Designing a minibinder against a DUF7668 domain-containing protein

The site on this DUF7668 domain-containing protein from Gammaproteobacteria posed a mixed chemical problem. Nonpolar side chains lay among acidic ones on its strands, bordered by loops and exposed backbone, so a binder had to cover greasy surface while accommodating polar groups. Every structure was a model, and computation alone decided whether a change strengthened, weakened or preserved binding.

Target sequence: MIIEPRAVKDEESAHPIAGSWRPIFRDVVKAFAEDDFELSQVVPGVAPVDPSIASQNRAYVRNYGELLVELPEDTWATSCAQWMGQHWEVLVDLYIKGEGASDLVLTGHINELNGKPQFTVGLIYVP

Starting minibinder, 86 residues: QLRPGMTPKEALISALEYVLEKYGGEDEEAAEMLERAIELFEEGDEEAVEEGRAIVRELFKRLPSPFRNAIKIHLHFYLEDQARRQ

Co-folded model of the target and the binder:
Amino acid sequence: MIIEPRAVKDEESAHPIAGSWRPIFRDVVKAFAEDDFELSQVVPGVAPVDPSIASQNRAYVRNYGELLVELPEDTWATSCAQWMGQHWEVLVDLYIKGEGASDLVLTGHINELNGKPQFTVGLIYVP
Amino acid sequence: QLRPGMTPKEALISALEYVLEKYGGEDEEAAEMLERAIELFEEGDEEAVEEGRAIVRELFKRLPSPFRNAIKIHLHFYLEDQARRQ
């Protein structure tokens, strides 16, 4: 039996992305792969994207010069989250067409809202 | 061990030192890269930080998950802090 990780409230170390959050990130990155950095189509579990963040992310990915693809299962082996006391900071590794893994990371944070995760999209960049 | 009250720079350097201590014996090239990255982030000017980031990107290809994640998260916090200070 494969057990997906739970959200861990541990201020001292980073942990894998919680299994229950993974559909949220897949939906977000699928939209980005279709050049919808604003998430103009509502994505459940995601706060409205700051227009400045959307604009910066589109430009950054374009300047990176590769096409994003939907998140493969491989991303969960390297992506992580860190509990900060009231929310999690998340780093989700992005993949590109033809080459697989990239240096790009999707950042942001997860809050619990009415017992459910809500993702706020941060910047995409190369750390 | 990382502690409350550390600056983001101090936390990143502590994470690199921890990985060097725990993993450096497993990969001598990674150990040398970690030592160099620590020096660069301690120096902290723009050129040194850029070189340190390039080294860390290469380290990510060599390090096992727990060590990679520790450096990744603290590098992210450090870079976010740097951007805010501009």

The starting design laid its fourth helix across the target's strands, while two arginines on its third helix reached target Val126 and Pro127. Each mutant was compared with the parent, meaning the best design up to that point.

The M6E+F77L variant probably bound the target better. Binder Phe77, on helix 4, had packed against target Gln82, Met84 and Glu89. Leucine kept the latter two, and binder Ile73 gained a contact with target Cys80. Loop position 6 had no lasting contact in either form, so a better fit of the smaller side chain at 77 was plausible, though untested alone. Both replacements were carried forward.

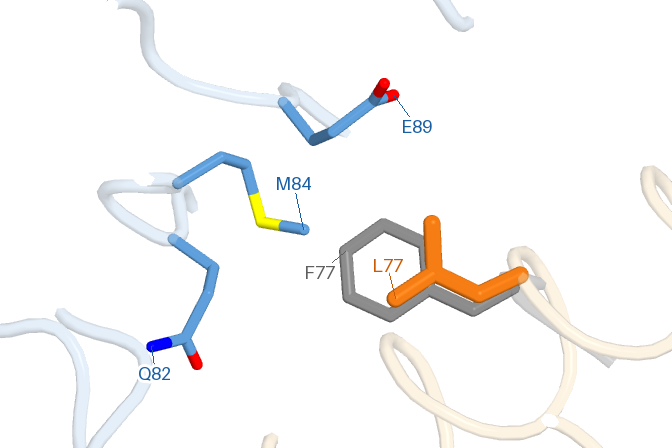
F77L beside target Gln82, Met84 and Glu89, with the old side chain gray, the new one orange and target residues blue. In every panel, a dashed line is a polar contact in that particular model; the description keeps to bonds found in a majority of the models.

The L77V substitution greatly reduced predicted affinity. Valine only grazed target Met84 and no longer reached Glu89, while binder Arg68 and Lys72 lost their hold on target Ala77 and Thr78. A shorter side chain, branched close to the backbone, may have been unable to seat this end of the helix.

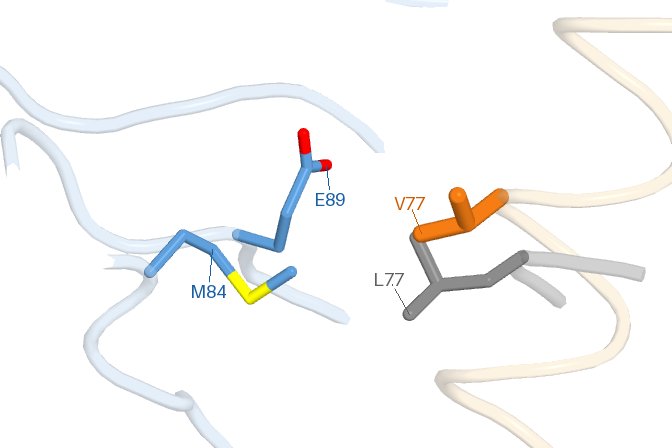
L77V with target Met84 and Glu89.

With L77D, computed affinity fell far below the parent's, and the binder could not be placed reliably. Aspartate would have brought a short, charged group to the nonpolar target Met84 and the acidic Glu89 that leucine had covered. Position 77 appeared to need both reach and hydrocarbon character.

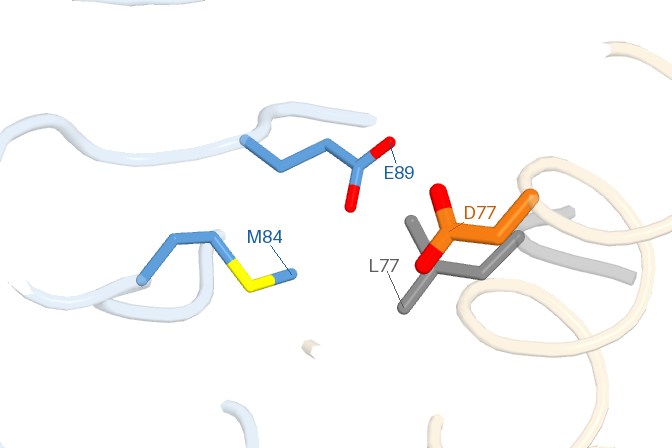
L77D near target Met84 and Glu89.

Bearing H76K, the binder was predicted to bind much less strongly. Its His76, on helix 4, had rested against target Leu91, Thr107 and Tyr125 and hydrogen-bonded to the tyrosine. No dependable complex emerged with lysine, whose flexible, charged chain was presumably a poor substitute for a flat ring in this partly nonpolar spot.

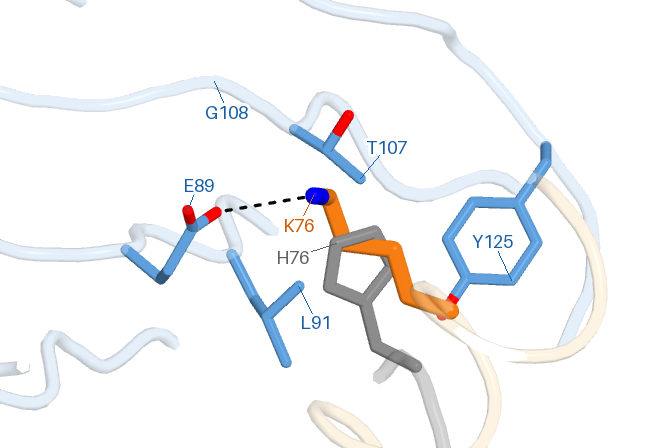
H76K among target Glu89, Leu91, Thr107, Gly108 and Tyr125.

The R68Q variant probably bound far worse. Binder Arg68, early in helix 4, had hydrogen-bonded to the backbone of target Ala77 and leaned on Thr78. Glutamine merely brushed Thr78. That local loss did not by itself account for so large a decline.

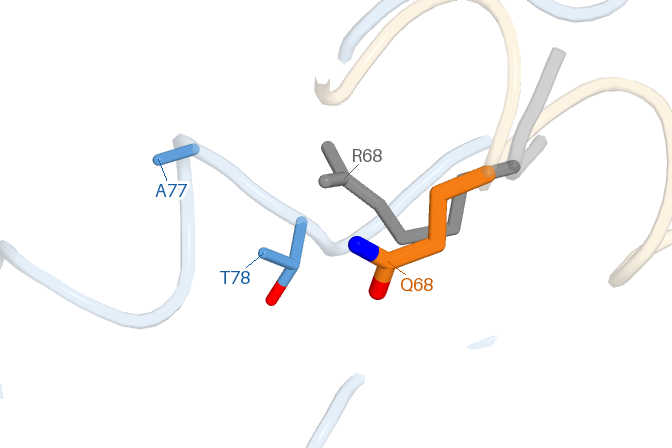
R68Q beside target Ala77 and Thr78.

The R53Y+R68K substitutions sharply reduced expected affinity and left the binding mode uncertain. In the parent, Arg53 on helix 3 had hydrogen-bonded to the backbone of target Val126, and Arg68 had engaged target Ala77 and Thr78. Tyrosine removed a charge and lysine shortened a side chain, but their effects could not be separated.

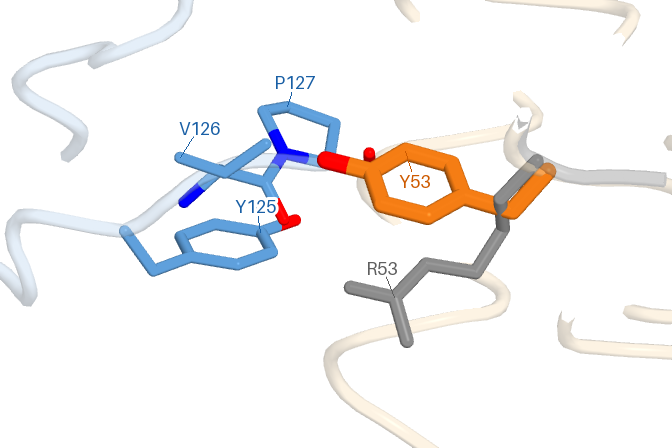
R53Y laid onto the parent's pose, with target Tyr125, Val126 and Pro127.

For R36E+N69F, modelled affinity rose relative to the parent. Binder Asn69, on helix 4, had touched only target Cys80. Phenylalanine spread across target Ala14, His15, Pro16, Thr78, Ser79 and Cys80, suggesting that its broad ring buried surface that asparagine had left open. Position 36, on helix 2, stayed clear of the target, although its charge reversal could not be ruled out as a contributor. This mutant became the parent.

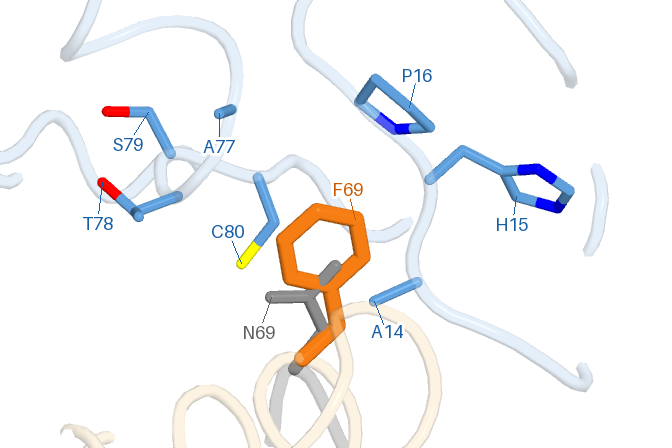
N69F with target Ala14, His15, Pro16 and Ala77 through Cys80.

Bearing R3N+I73K, the binder was computed to bind much less strongly, with no trustworthy placement. Its loop residue Arg3 had formed a salt bridge with target Glu12, and Ile73 on helix 4 had packed against target Cys80, Gln82 and Leu91. Burying lysine's charge there would likely be costly, but the removal of the salt bridge may also have mattered.

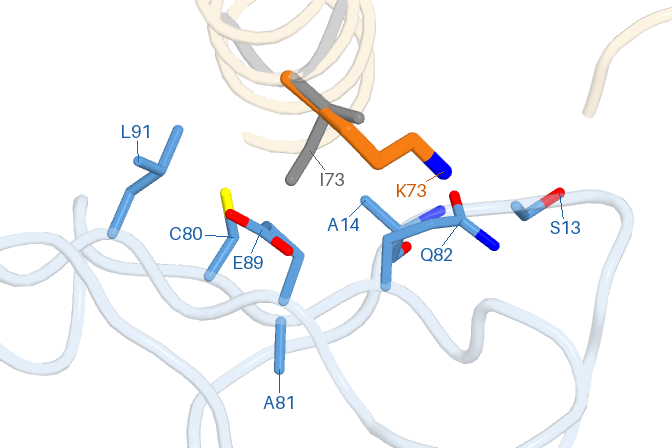
I73K laid onto the parent's pose, near target Ala14, Cys80, Gln82 and Leu91.

The Q1E+K72E variant probably bound far worse, and its position on the target was unresolved. Binder Gln1 had lain against target Glu11. Lys72, on helix 4, had paired with target Asp93, hydrogen-bonded to the Thr78 backbone and touched Leu91. Each replacement would have set an acid beside a target acid, so repulsion at either site was a reasonable explanation.

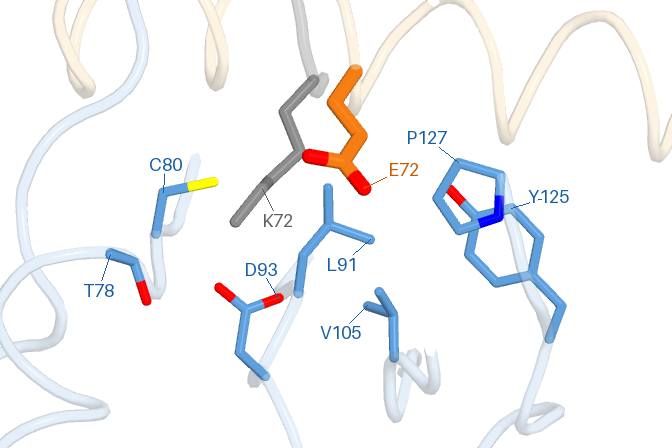
K72E near target Thr78, Leu91 and Asp93.

The L79F+E80K substitutions greatly reduced predicted affinity. On helix 4, Lys80 turned a like-charge encounter with target Glu89 into a salt bridge. However, Phe79 scarcely met target Pro127, whereas leucine had packed against both it and Tyr125. Elsewhere, binder Arg53 gained a hydrogen bond to the Pro127 backbone, Ile73 traded target Cys80 for Ala14, and Phe69 lost target Ser79. The ring at 79 may have fitted badly, and the new ion pair did not rescue the combination.

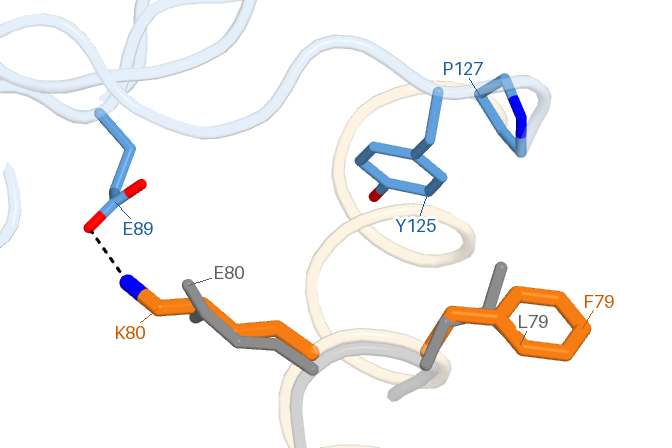
L79F+E80K with target Glu89, Tyr125 and Pro127.

With R57H+E80L, expected affinity was lowered. His57, on helix 3, kept arginine's hydrogen bond to the backbone of target Pro127 but gave up its packing on Val126. Leu80 removed the acid next to target Glu89 while hardly touching that residue. Binder Arg53 also lost its packing on Pro127, and Arg68 its bond to target Ala77. These losses may have outweighed any relief of repulsion.

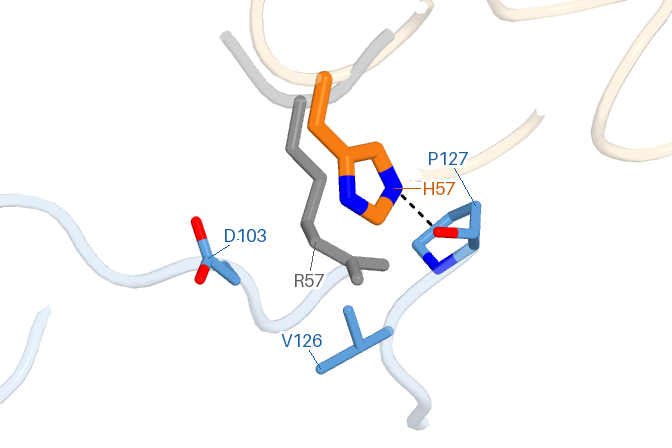
R57H beside target Asp103, Val126 and Pro127.

Bearing R68A, the binder was predicted to bind more strongly, and the replacement was kept. Arg68's hydrogen bond to the backbone of target Ala77 disappeared, and alanine made no persistent contact, so the contacts did not explain the gain. Given the result with glutamine, a small, helix-favoring residue may simply have suited this edge better than a long polar one.

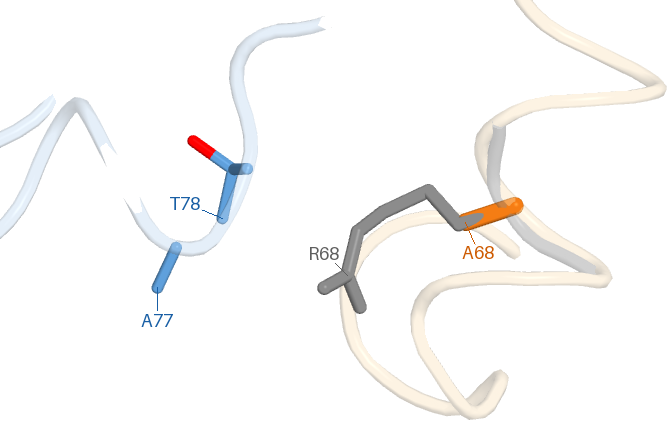
R68A with target Ala77 and Thr78.

The R53E variant probably bound far worse and yielded no credible complex. Binder Arg53 had hydrogen-bonded to the backbone of target Val126 and packed against Pro127. Glutamate is shorter, oppositely charged and unable to donate such a bond. Tyrosine had also fared badly here, albeit in a pair, consistent with a preference for a long, positive donor.

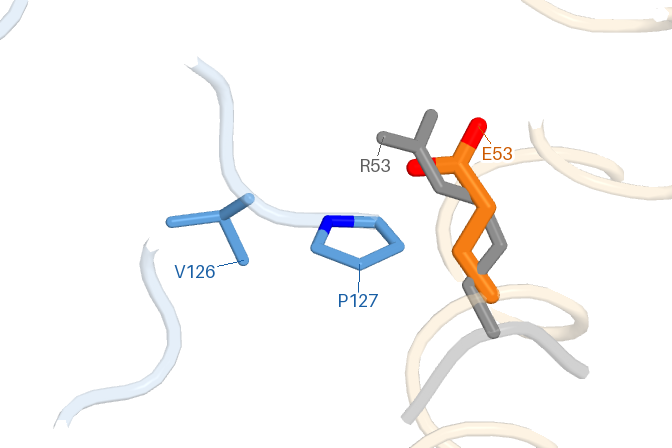
R53E near target Val126 and Pro127.

The K72L substitution severely reduced computed affinity, and the binder found no settled position. Leucine could reproduce neither Lys72's salt bridge with target Asp93 nor its hydrogen bond to the Thr78 backbone. Because this replacement stood alone and added no opposing charge, it suggested that the lysine's amino group was itself valuable.

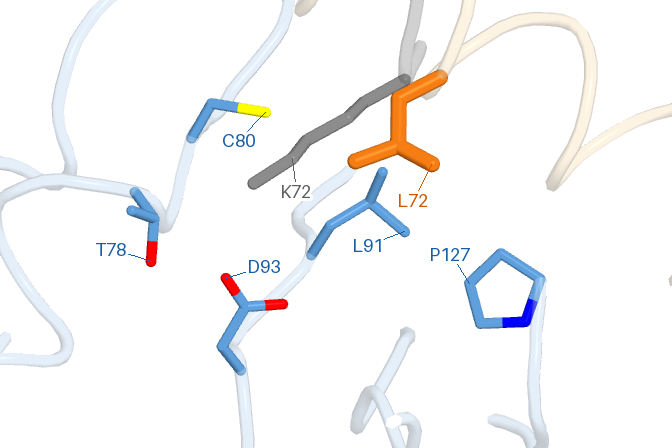
K72L among target Thr78, Cys80, Leu91, Asp93 and Pro127.

For R57Y+S65L, modelled affinity dropped far below the parent's, with no reliable docking. Binder Arg57 had packed against target Asp103 and Val126 and hydrogen-bonded to the Pro127 backbone. Ser65, on helix 4, had hydrogen-bonded to the backbone of target Ala77. Tyrosine lacked arginine's charge and flexibility, and leucine lacked serine's hydroxyl, so either could have been responsible.

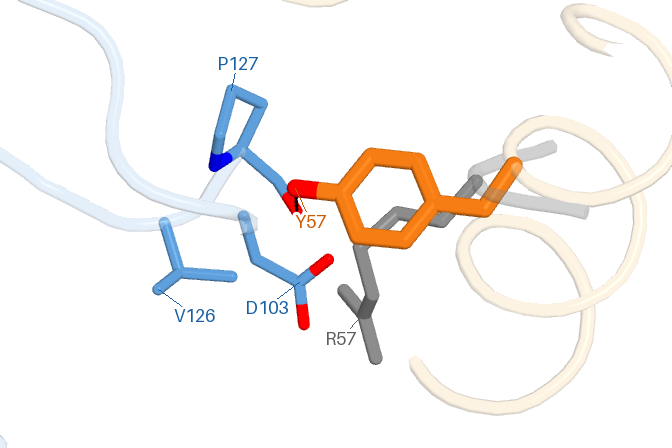
R57Y beside target Asp103, Val126 and Pro127.

Bearing I73V+H76F, the binder was expected to bind less strongly. Val73 retained target Leu91 but lost Cys80 and Gln82. Phe76 packed against target Thr107, Leu123 and Tyr125, without histidine's Leu91 contact or its hydrogen bond to the tyrosine. The binder shifted, making new contacts through Phe60, Ser65 and Phe69, while Phe69 left target His15 and Pro16 and Arg53 lost its packing on Pro127. Reduced bulk at 73 or the missing polar bond at 76 could have unseated it.

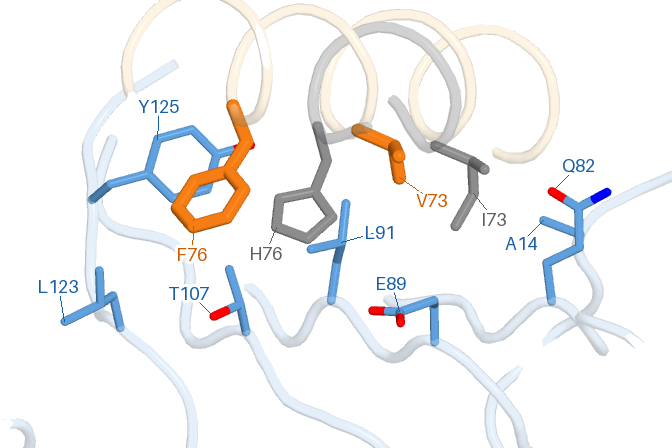
I73V+H76F with target Ala14, Gln82, Glu89, Leu91, Thr107, Leu123 and Tyr125.

The F69D variant probably bound far worse. Of the broad patch that Phe69 had covered, aspartate touched only target Cys80, and binder His76 lost its packing against target Tyr125. Asparagine had been similarly limited, supporting the inference that this position benefited from a large nonpolar surface.

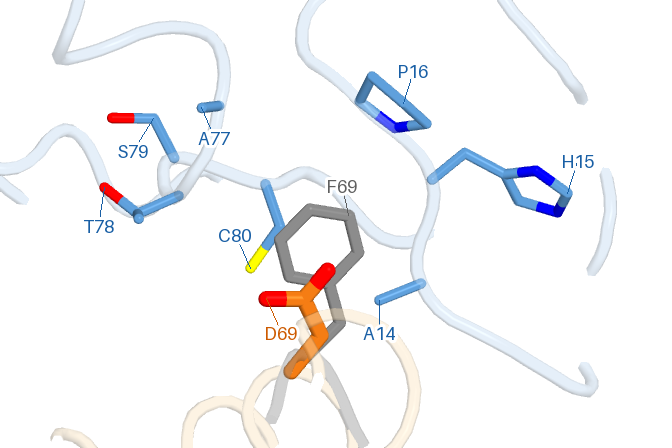
F69D with target Ala14, His15, Pro16 and Ala77 through Cys80.

The best design overall carried M6E+R36E+R68A+N69F+F77L. It was predicted to bind far better than the starting design, and its interface was modelled with confidence.

Final sequence: QLRPGETPKEALISALEYVLEKYGGEDEEAAEMLEEAIELFEEGDEEAVEEGRAIVRELFKRLPSPFAFAIKIHLHLYLEDQARRQ

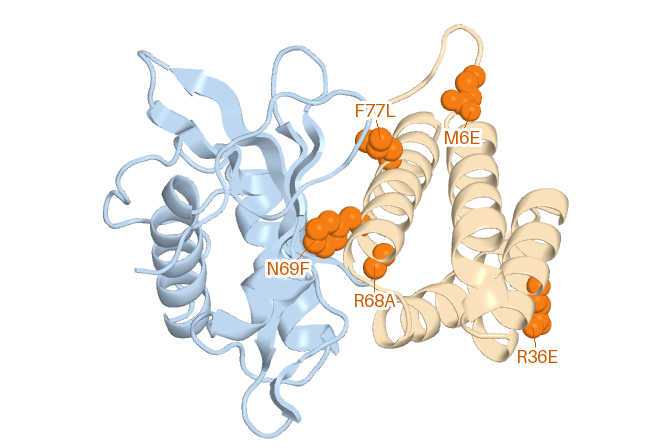
The final complex, with the target pale blue, the binder pale orange and side chains that differ from the start as orange spheres.

The predictions favored a binder whose helix 4 combined close nonpolar packing with a few specific polar groups. They favored phenylalanine at 69 over the patch around target Pro16 and Cys80, and leucine at 77 against target Met84. Ile73 and Leu79 completed the packing, against target Leu91 and Tyr125 respectively, though both were changed only in pairs. The polar anchors best supported were Lys72 for target Asp93 and the Thr78 backbone, His76 for target Tyr125, and Arg53 on helix 3 for the target Val126 backbone. Arg57 and Ser65 also bonded to target backbone, with less direct evidence of their worth. Alanine was preferred at 68.

The predictions argued against short or acidic side chains at 69 and 77, lysine at 76 and possibly 73, glutamine at 68, glutamate at 53, and removal of the positive charge at 72. Binder Glu80 remained near target Glu89. Both replacements there came with another change and were predicted to weaken binding, so the value of relieving that repulsion remained open.